The target is a glutaredoxin domain-containing protein from a viral metagenome.

Target sequence: MDYLQPMDGIYTIYTRSGCSYCKMVMELLKHENPAVDEVCCDEYIAHSKPQFFQFIKQIAGKEHKTFPVVFLDREFIGGYTETKAFLEYLDTLPKS

Starting nanobody, numbered sequentially along its chain: EVQLVESGGGLVQAGGSLRLSCVASGIILEDNITAWYRQPPGNERDWVATIAHRLTLYADSVKGRFTVSRDNAKNTLYLQMNSLEPEDTATYYCWDHGHKIWGQGTLVTVSS

Backbone model:
């Protein structure tokens, strides 16, 4: 199974159908800069849920078995809670 | 319970290098947003660099010269500072966002 990789310079969000937190994180990020790329994982999970989450573990550098899975500039952020906390932290930093 | 202890500061000539360390206890740094800040003499505390999981962010003034990293086995945050300038003179603090706690600071003095 060839999985779409996280992209440079943008948010990449792995989602599934019926995921409330996936909708919430998409809303949280929809007006953010940089842009957002959503990867719907329904087919990945239908093929093999364990294999998909092994792929996530490899690229995240830690185990994460829930949706959404959020990356920024190819680097793992976490799920909804972690993304929200990260955006709140960014708002505390100088805008330059 | 939660403590951050910085070390590695000192006097260095302009153009030189230093590596700062921040040893954490009572928290797991890998699971948190942690950062380096600095306070130049007589000035406010300025953001320097942040690490969240493996994502790193830098203030424009240090980009390309400073590198933040983490050793998860030692629960230690590092700041590698290269090509130091007199403007980098400050007390450097590590910060854990989740617990809202600062370390005690370590003084870096860059002489010309």
């Amino acid at each position: 199974m060839d999985y779409l990789q996280p992209m440079d310079g943008i948010y990449t969000i792995y989602t599934r159908s019926g995921c409330s937190y996936c909708k919430m994180v998409m809303e949280l990020l929809k007006h953010e800069n940089p842009a957002v790329d959503e990867v719907c994982c329904d087919e990945y999970i239908a093929h093999s849920k364990p294999q998909f989450f092994q792929f996530i573990k490899q690229i995240a550098g830690k185990e994460h078995k829930t949706f959404p899975v959020v990356f920024l500039d190819r680097e793992f952020i976490g799920g909804y809670t972690e993304t929200k906390a990260f955006l709140e932290y960014l708002d505390t930093l100088p805008k330059s | 319970e939660v403590q951050l202890v910085e070390s590695g500061g000192g006097l260095v000539q302009a153009g030189g290098s230093l590596r700062l360390s921040c040893v954490a206890s009572g928290i797991i740094l890998e699971d948190n947003i942690t950062a380096w800040y600095r306070q130049p003499p007589g000035n406010e505390r300025d953001w320097v660099a942040t690490i969240a999981h493996r994502l790193t962010l830098y203030a424009d003034s240090v980009k390309g010269r400073f590198t933040v990293s983490r050793d998860n086995a030692k629960n230690t945050l590092y700041l590698q500072m290269n090509s130091l300038e007199p403007e980098d003179t400050a007390t450097y603090y590590c910060w854990d966002h989740g617990h809202k706690i600062w370390g005690q600071g370590t003084l870096v003095t860059v002489s010309s």

All structures and binding effects described here were predicted by computation rather than measured.

## Round 1: H97W

With the H97W mutation, the binder was predicted to bind the target more strongly. In CDR3, H97 had rested against target Y89 alone, whereas tryptophan also reached E88 and T92 on the same helix. The larger, less polar ring probably covered this surface better. This variant became the current lead.

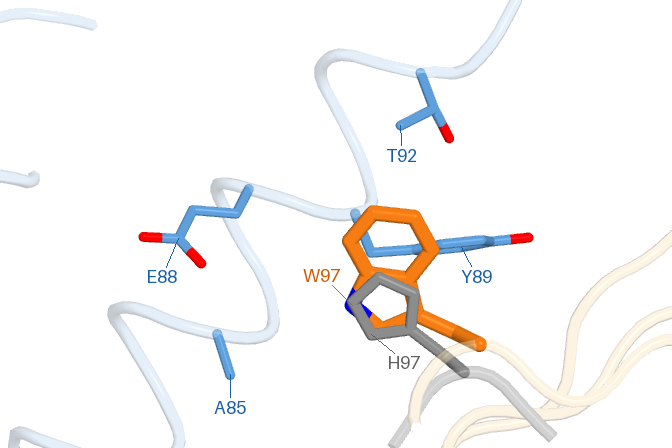
H97W beside target E88, Y89 and T92, with the old side chain in gray, the new one in orange and target residues in blue. Throughout, dashed lines are the polar contacts of just the one model drawn; the discussion ignores those that don't recur across predictions.

## Round 2: R54L

The binder was changed by R54L, and predicted binding suffered. This CDR2 arginine had formed a salt bridge with target E75 and hydrogen bonds to the backbone of target I59 and A60. Leucine only grazed E75, and its side chain can make neither kind of bond, which likely explained the loss.

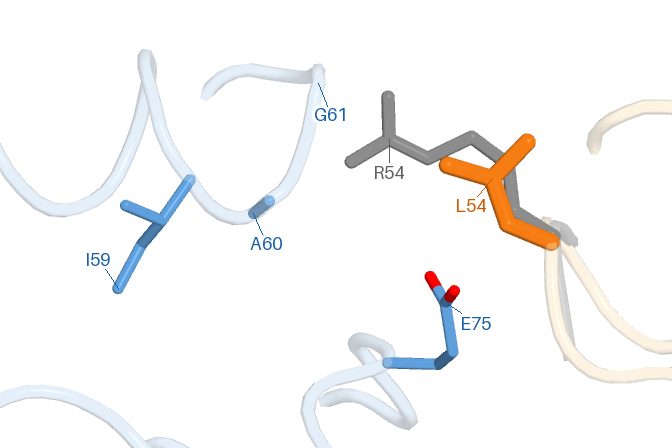
R54L with target I59, A60, G61 and E75.

## Round 3: D31R

The D31R mutation seemed to hurt modelled binding badly. In the current lead, D31 of CDR1 lay just within reach of target K62; with arginine, the complex could not be modelled reliably. Repulsion between two positive side chains was a plausible cause.

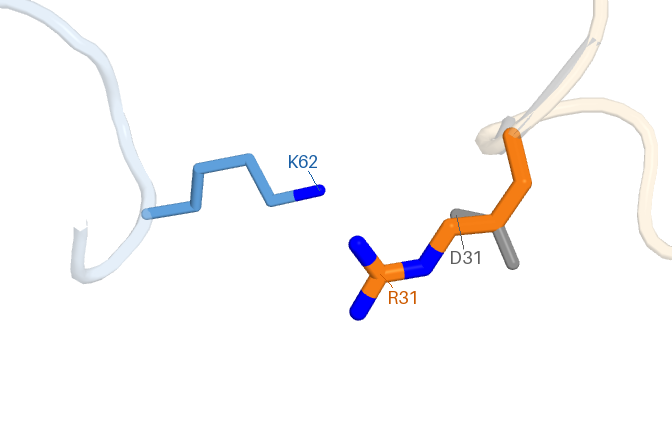
D31R laid onto the earlier design's pose, near target K62.

## Round 4: T50W

The T50W variant's predicted affinity was far below that of the current lead. T50, in CDR2, had both pressed against target Y89 and hydrogen-bonded to it. Tryptophan left the binder without a convincing placement, perhaps because its bulk could not fit where a small polar group had sat.

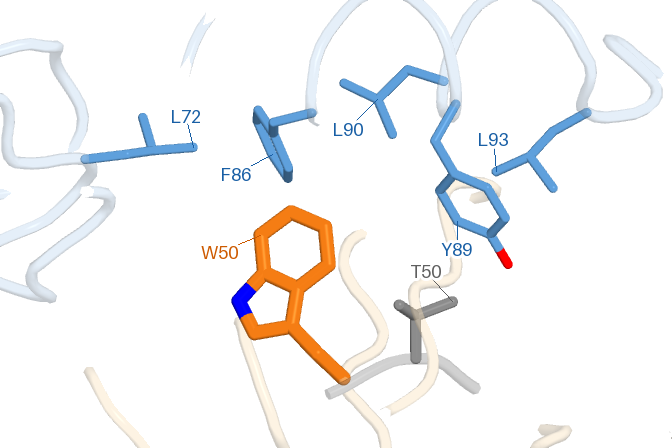
T50W among target L72, F86, Y89, L90 and L93.

## Round 5: H53Y

Swapping in H53Y gave a binder expected to be stronger. The CDR2 histidine had hydrogen-bonded to the backbone of target A60 and lain against K62 and F76. Tyrosine instead met target I77 and E82, bonding to the E82 backbone, while binder L55 gained contact with I77. Better burial of that hydrophobic strand residue may have helped. H53Y joined H97W in the current lead.

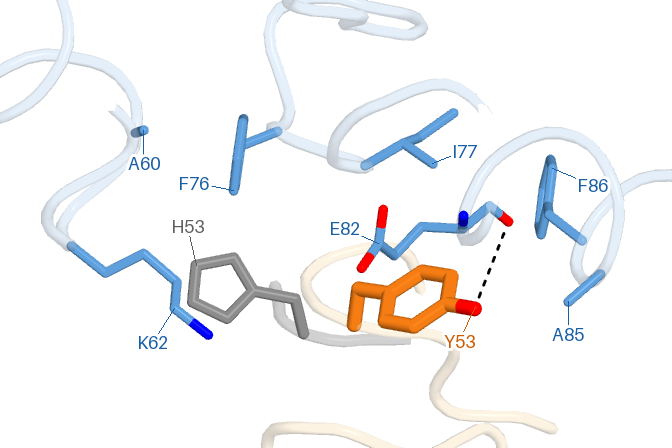
H53Y with target A60, K62, F76, I77 and E82.

## Round 6: Y53D

Once mutated by Y53D, the binder was predicted to bind far less strongly. Tyrosine had covered target I77 and E82 and bonded to the latter's backbone, but aspartate yielded no trustworthy complex. A short, charged side chain was presumably a poor cover for I77, and E82 may have repelled it.

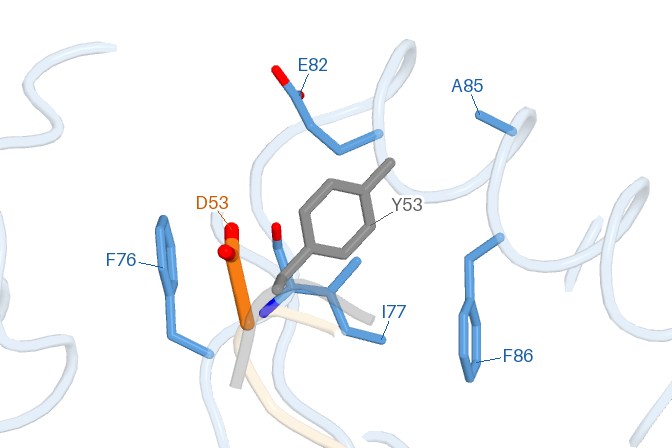
Y53D overlaid on the earlier design's pose, with target F76, I77, E82 and F86.

## Round 7: A35K

The binder received A35K, and a severe impairment of computed binding followed. A35, in CDR1, had only brushed target Y89, and no dependable structure emerged with lysine. That light contact explained little, although there may have been no room for a long, charged side chain.

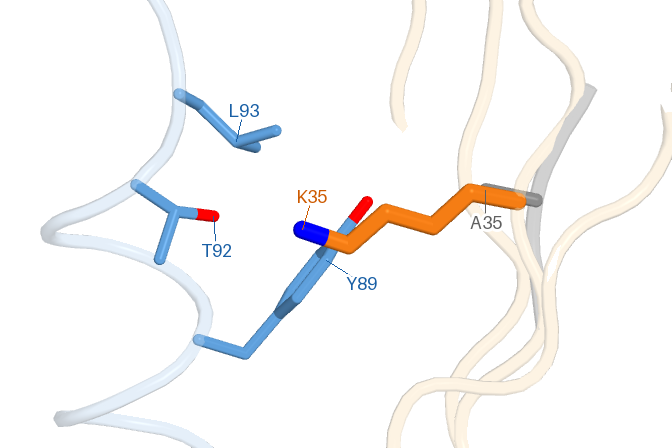
A35K placed on the earlier design's pose, near target Y89, T92 and L93.

## Round 8: Y53E

In the predictions, Y53E appeared to do great harm. The binder could no longer be placed with confidence once the tyrosine against target I77 and E82 was gone. Glutamate reaches farther than aspartate, so the trouble probably lay in the charge or the missing ring more than in length.

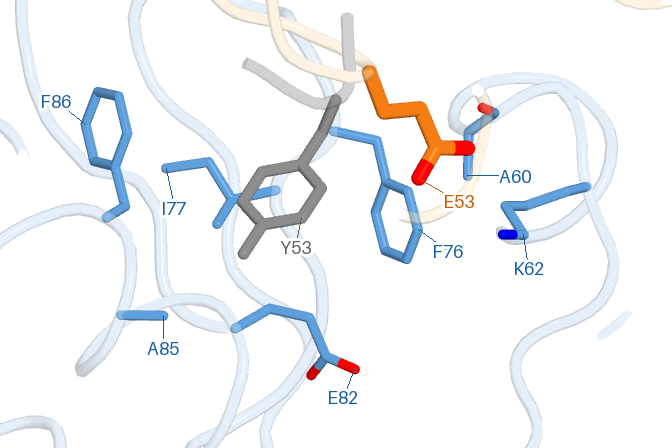
Y53E set onto the earlier design's pose, with target K62, F76, I77 and E82.

## Round 9: A52F

Compared with the current lead, the A52F variant had a higher predicted affinity. In CDR2, alanine had touched only target F86, while phenylalanine spanned I77 and F86, plausibly filling a hydrophobic space between strand and helix.

Its neighbours adjusted: binder Y53 gave up target E82, including the hydrogen bond, for K62 and F76, and binder L55 left I77. A52F was carried forward with H53Y and H97W.

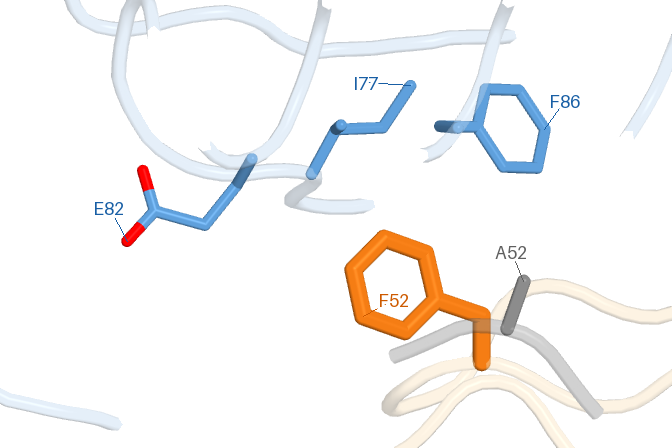
A52F with target I77, E82 and F86.

## Round 10: T50F

Putting in T50F left the binder weaker in the model. Phenylalanine lost threonine's hydrogen bond to target Y89 but touched F86, Y89, L90 and L93, and binder Y37 and W47 both gained hydrogen bonds to Y89. These added contacts did not explain the decline. As with tryptophan, extra bulk may have disturbed the fit around Y89.

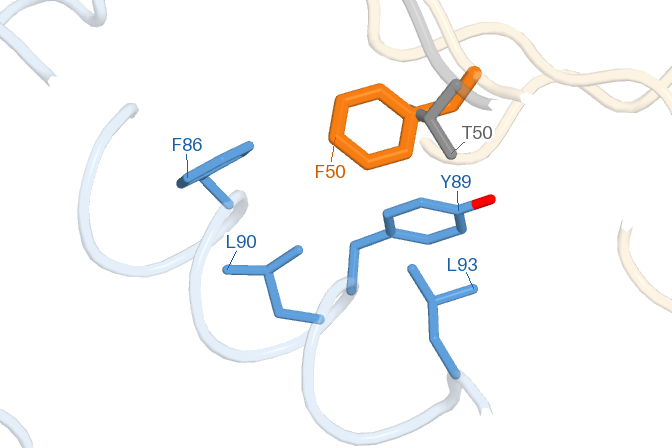
T50F among target F86, Y89, L90 and L93.

## Round 11: F52N

With F52N, the binder was expected to hold the target much more weakly. Phenylalanine had bridged target I77 and F86, whereas asparagine gave no reliable binding arrangement. Since even alanine had supported a complex, placing a polar amide against hydrophobic residues probably mattered beyond the loss of size.

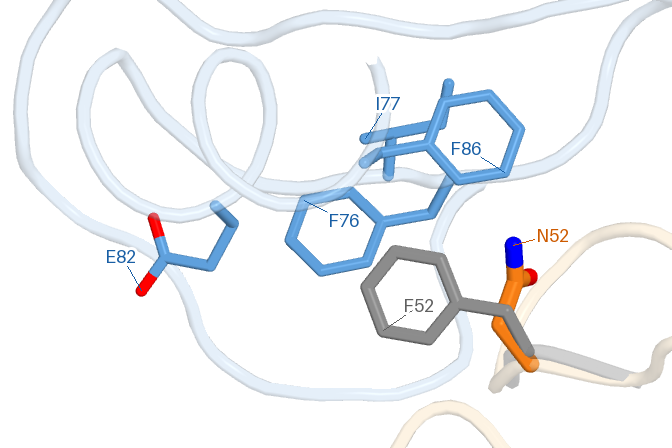
F52N superimposed on the earlier design's pose, with target F76, I77, E82 and F86.

## Round 12: W97F

The binder was altered by W97F, with little net effect on predicted binding. Phenylalanine kept tryptophan's contacts with target E88 and Y89 but did not reach T92, suggesting that T92 contributed little. The current lead kept W97.

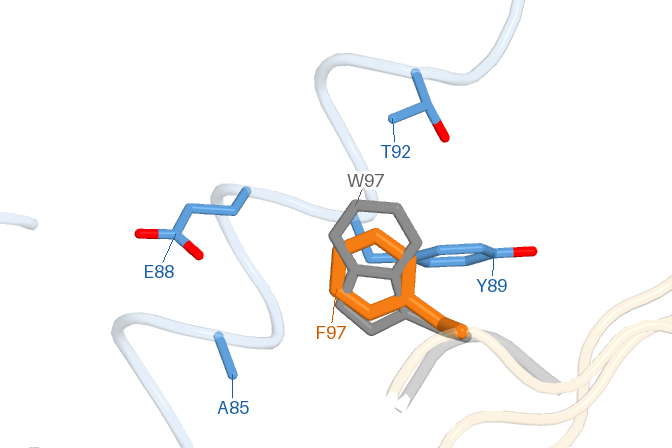
W97F beside target A85, E88, Y89 and T92.

## Round 13: W97Y

The W97Y mutation seemed to do almost nothing to computed binding. Of target E88, Y89 and T92, tyrosine retained only Y89. Histidine had also touched only Y89, so the ring's character may have mattered more than its reach. W97 again stayed.

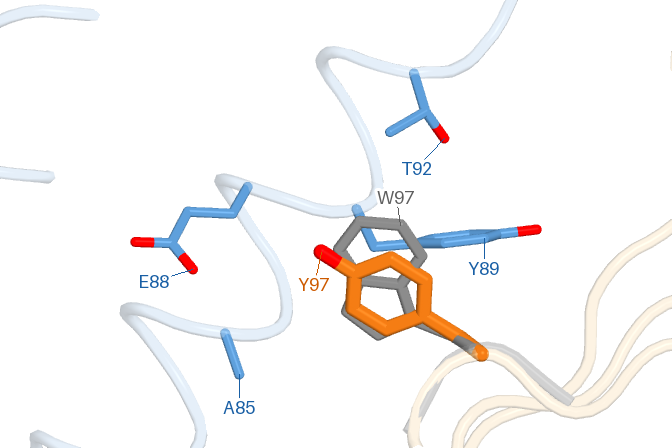
W97Y beside target A85, E88, Y89 and T92.

## Round 14: T50E

The modelled affinity of the T50E variant fell far short of the current lead's. Glutamate still lay against target Y89 but lacked threonine's hydrogen bond. Binder W47 gained a hydrogen bond to Y89 and lost target P94, while binder Y53 gained one to target K62 and lost I77. Burying a charge in largely hydrophobic surroundings likely cost more than these bonds returned.

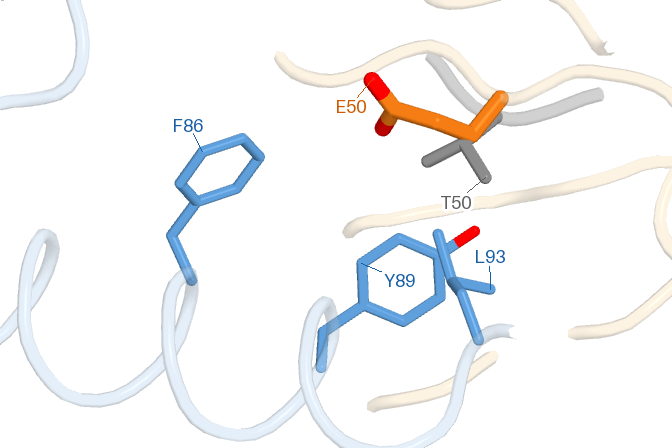
T50E with target F86, Y89 and L93.

## Round 15: Y53D

Swapping in Y53D, this time alongside F52, made for a weaker predicted binder. Aspartate formed a salt bridge with target K62 in place of tyrosine's packing against K62, F76 and I77. The penalty was milder than in round 6, but the charge pair apparently could not replace the ring.

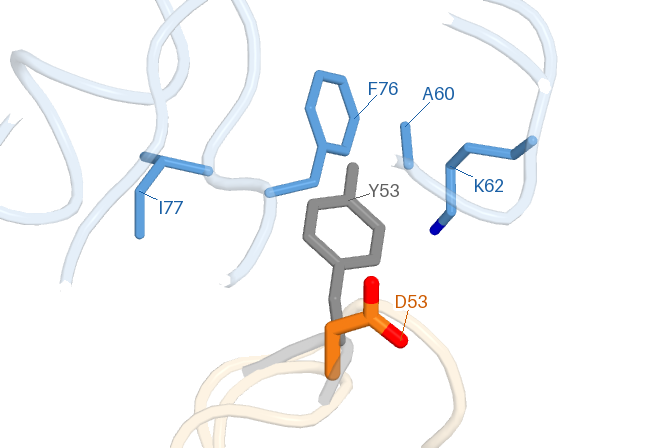
Y53D with target A60, K62, F76 and I77.

## Round 16: R54Y

Carrying R54Y, the binder was predicted to bind less strongly. Tyrosine leaned on target G61, losing the salt bridge to E75 and the backbone bonds to I59 and A60. Together with R54L, this suggested that packing was no substitute for arginine's charge and hydrogen-bond donors.

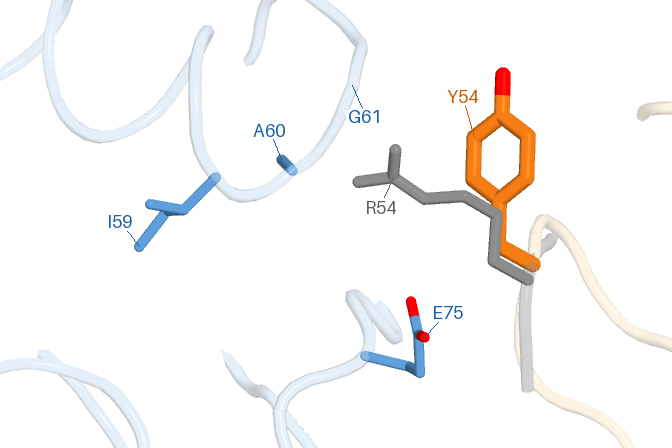
R54Y with target I59, A60, G61 and E75.

## Round 17: L57F

The L57F mutation was made, and a decline in computed binding followed. Both side chains at this CDR2 position touched target F86, but with phenylalanine, binder L55 lost F86 and binder Y53 lost target K62. The larger ring may have displaced its neighbours while adding no new partner.

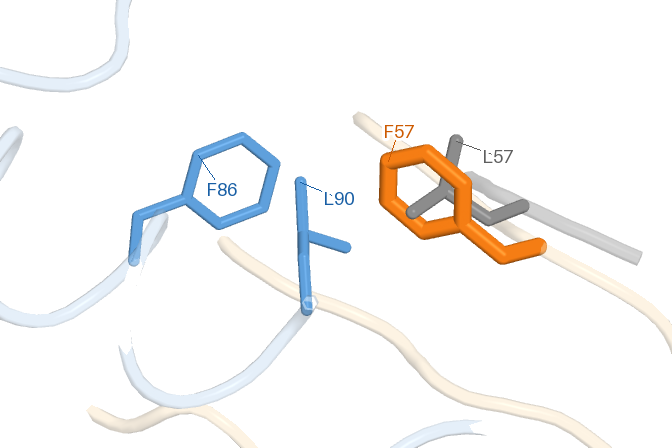
L57F next to target F86 and L90.

## Round 18: D31E

The D31E mutation appeared to leave predicted binding about the same. D31 formed a salt bridge with target K62 in the current lead, whereas glutamate made no lasting target contact. The bridge was therefore probably worth little, and the D31R result more likely reflected what arginine introduced. D31 was retained.

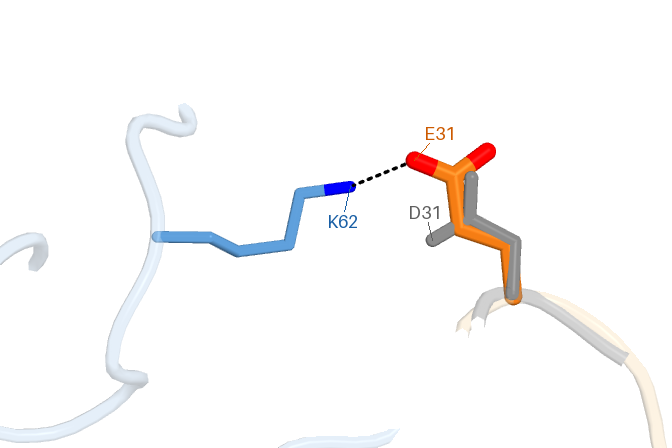
D31E near target K62.

## What the predictions favor

The best design combined A52F, H53Y and H97W. It had a confidently modelled interface and was predicted to bind far better than the starting nanobody.

Final sequence: EVQLVESGGGLVQAGGSLRLSCVASGIILEDNITAWYRQPPGNERDWVATIFYRLTLYADSVKGRFTVSRDNAKNTLYLQMNSLEPEDTATYYCWDWGHKIWGQGTLVTVSS

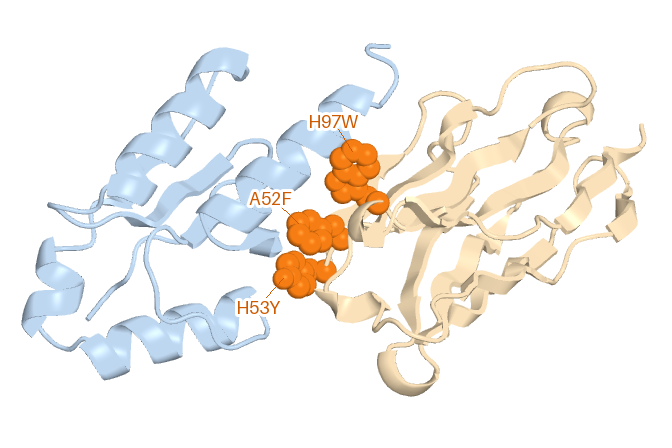
The final complex, with the target in pale blue, the binder in pale orange and the side chains from A52F, H53Y and H97W as orange spheres.

The predictions favor a binder that covers the target's hydrophobic strand and helix surfaces with well-placed aromatic rings. That means phenylalanine at binder position 52 against target I77 and F86, tyrosine at 53 against K62, F76 and I77, and tryptophan, phenylalanine or tyrosine at 97 against Y89. Binder I33, W47 and L55 add further packing, though they were never varied.

Around these rings, the favored binder keeps a small, hydrogen-bonding threonine at 50 for target Y89, arginine at 54 for target E75 and the I59 and A60 backbone, and leucine at 57 for target F86. Either acidic residue serves at 31.

The changes to avoid in the binder are arginine at 31, lysine at 35, bulk or negative charge at 50, a polar amide at 52, acids at 53, uncharged replacements at 54 and a larger, aromatic side chain at 57.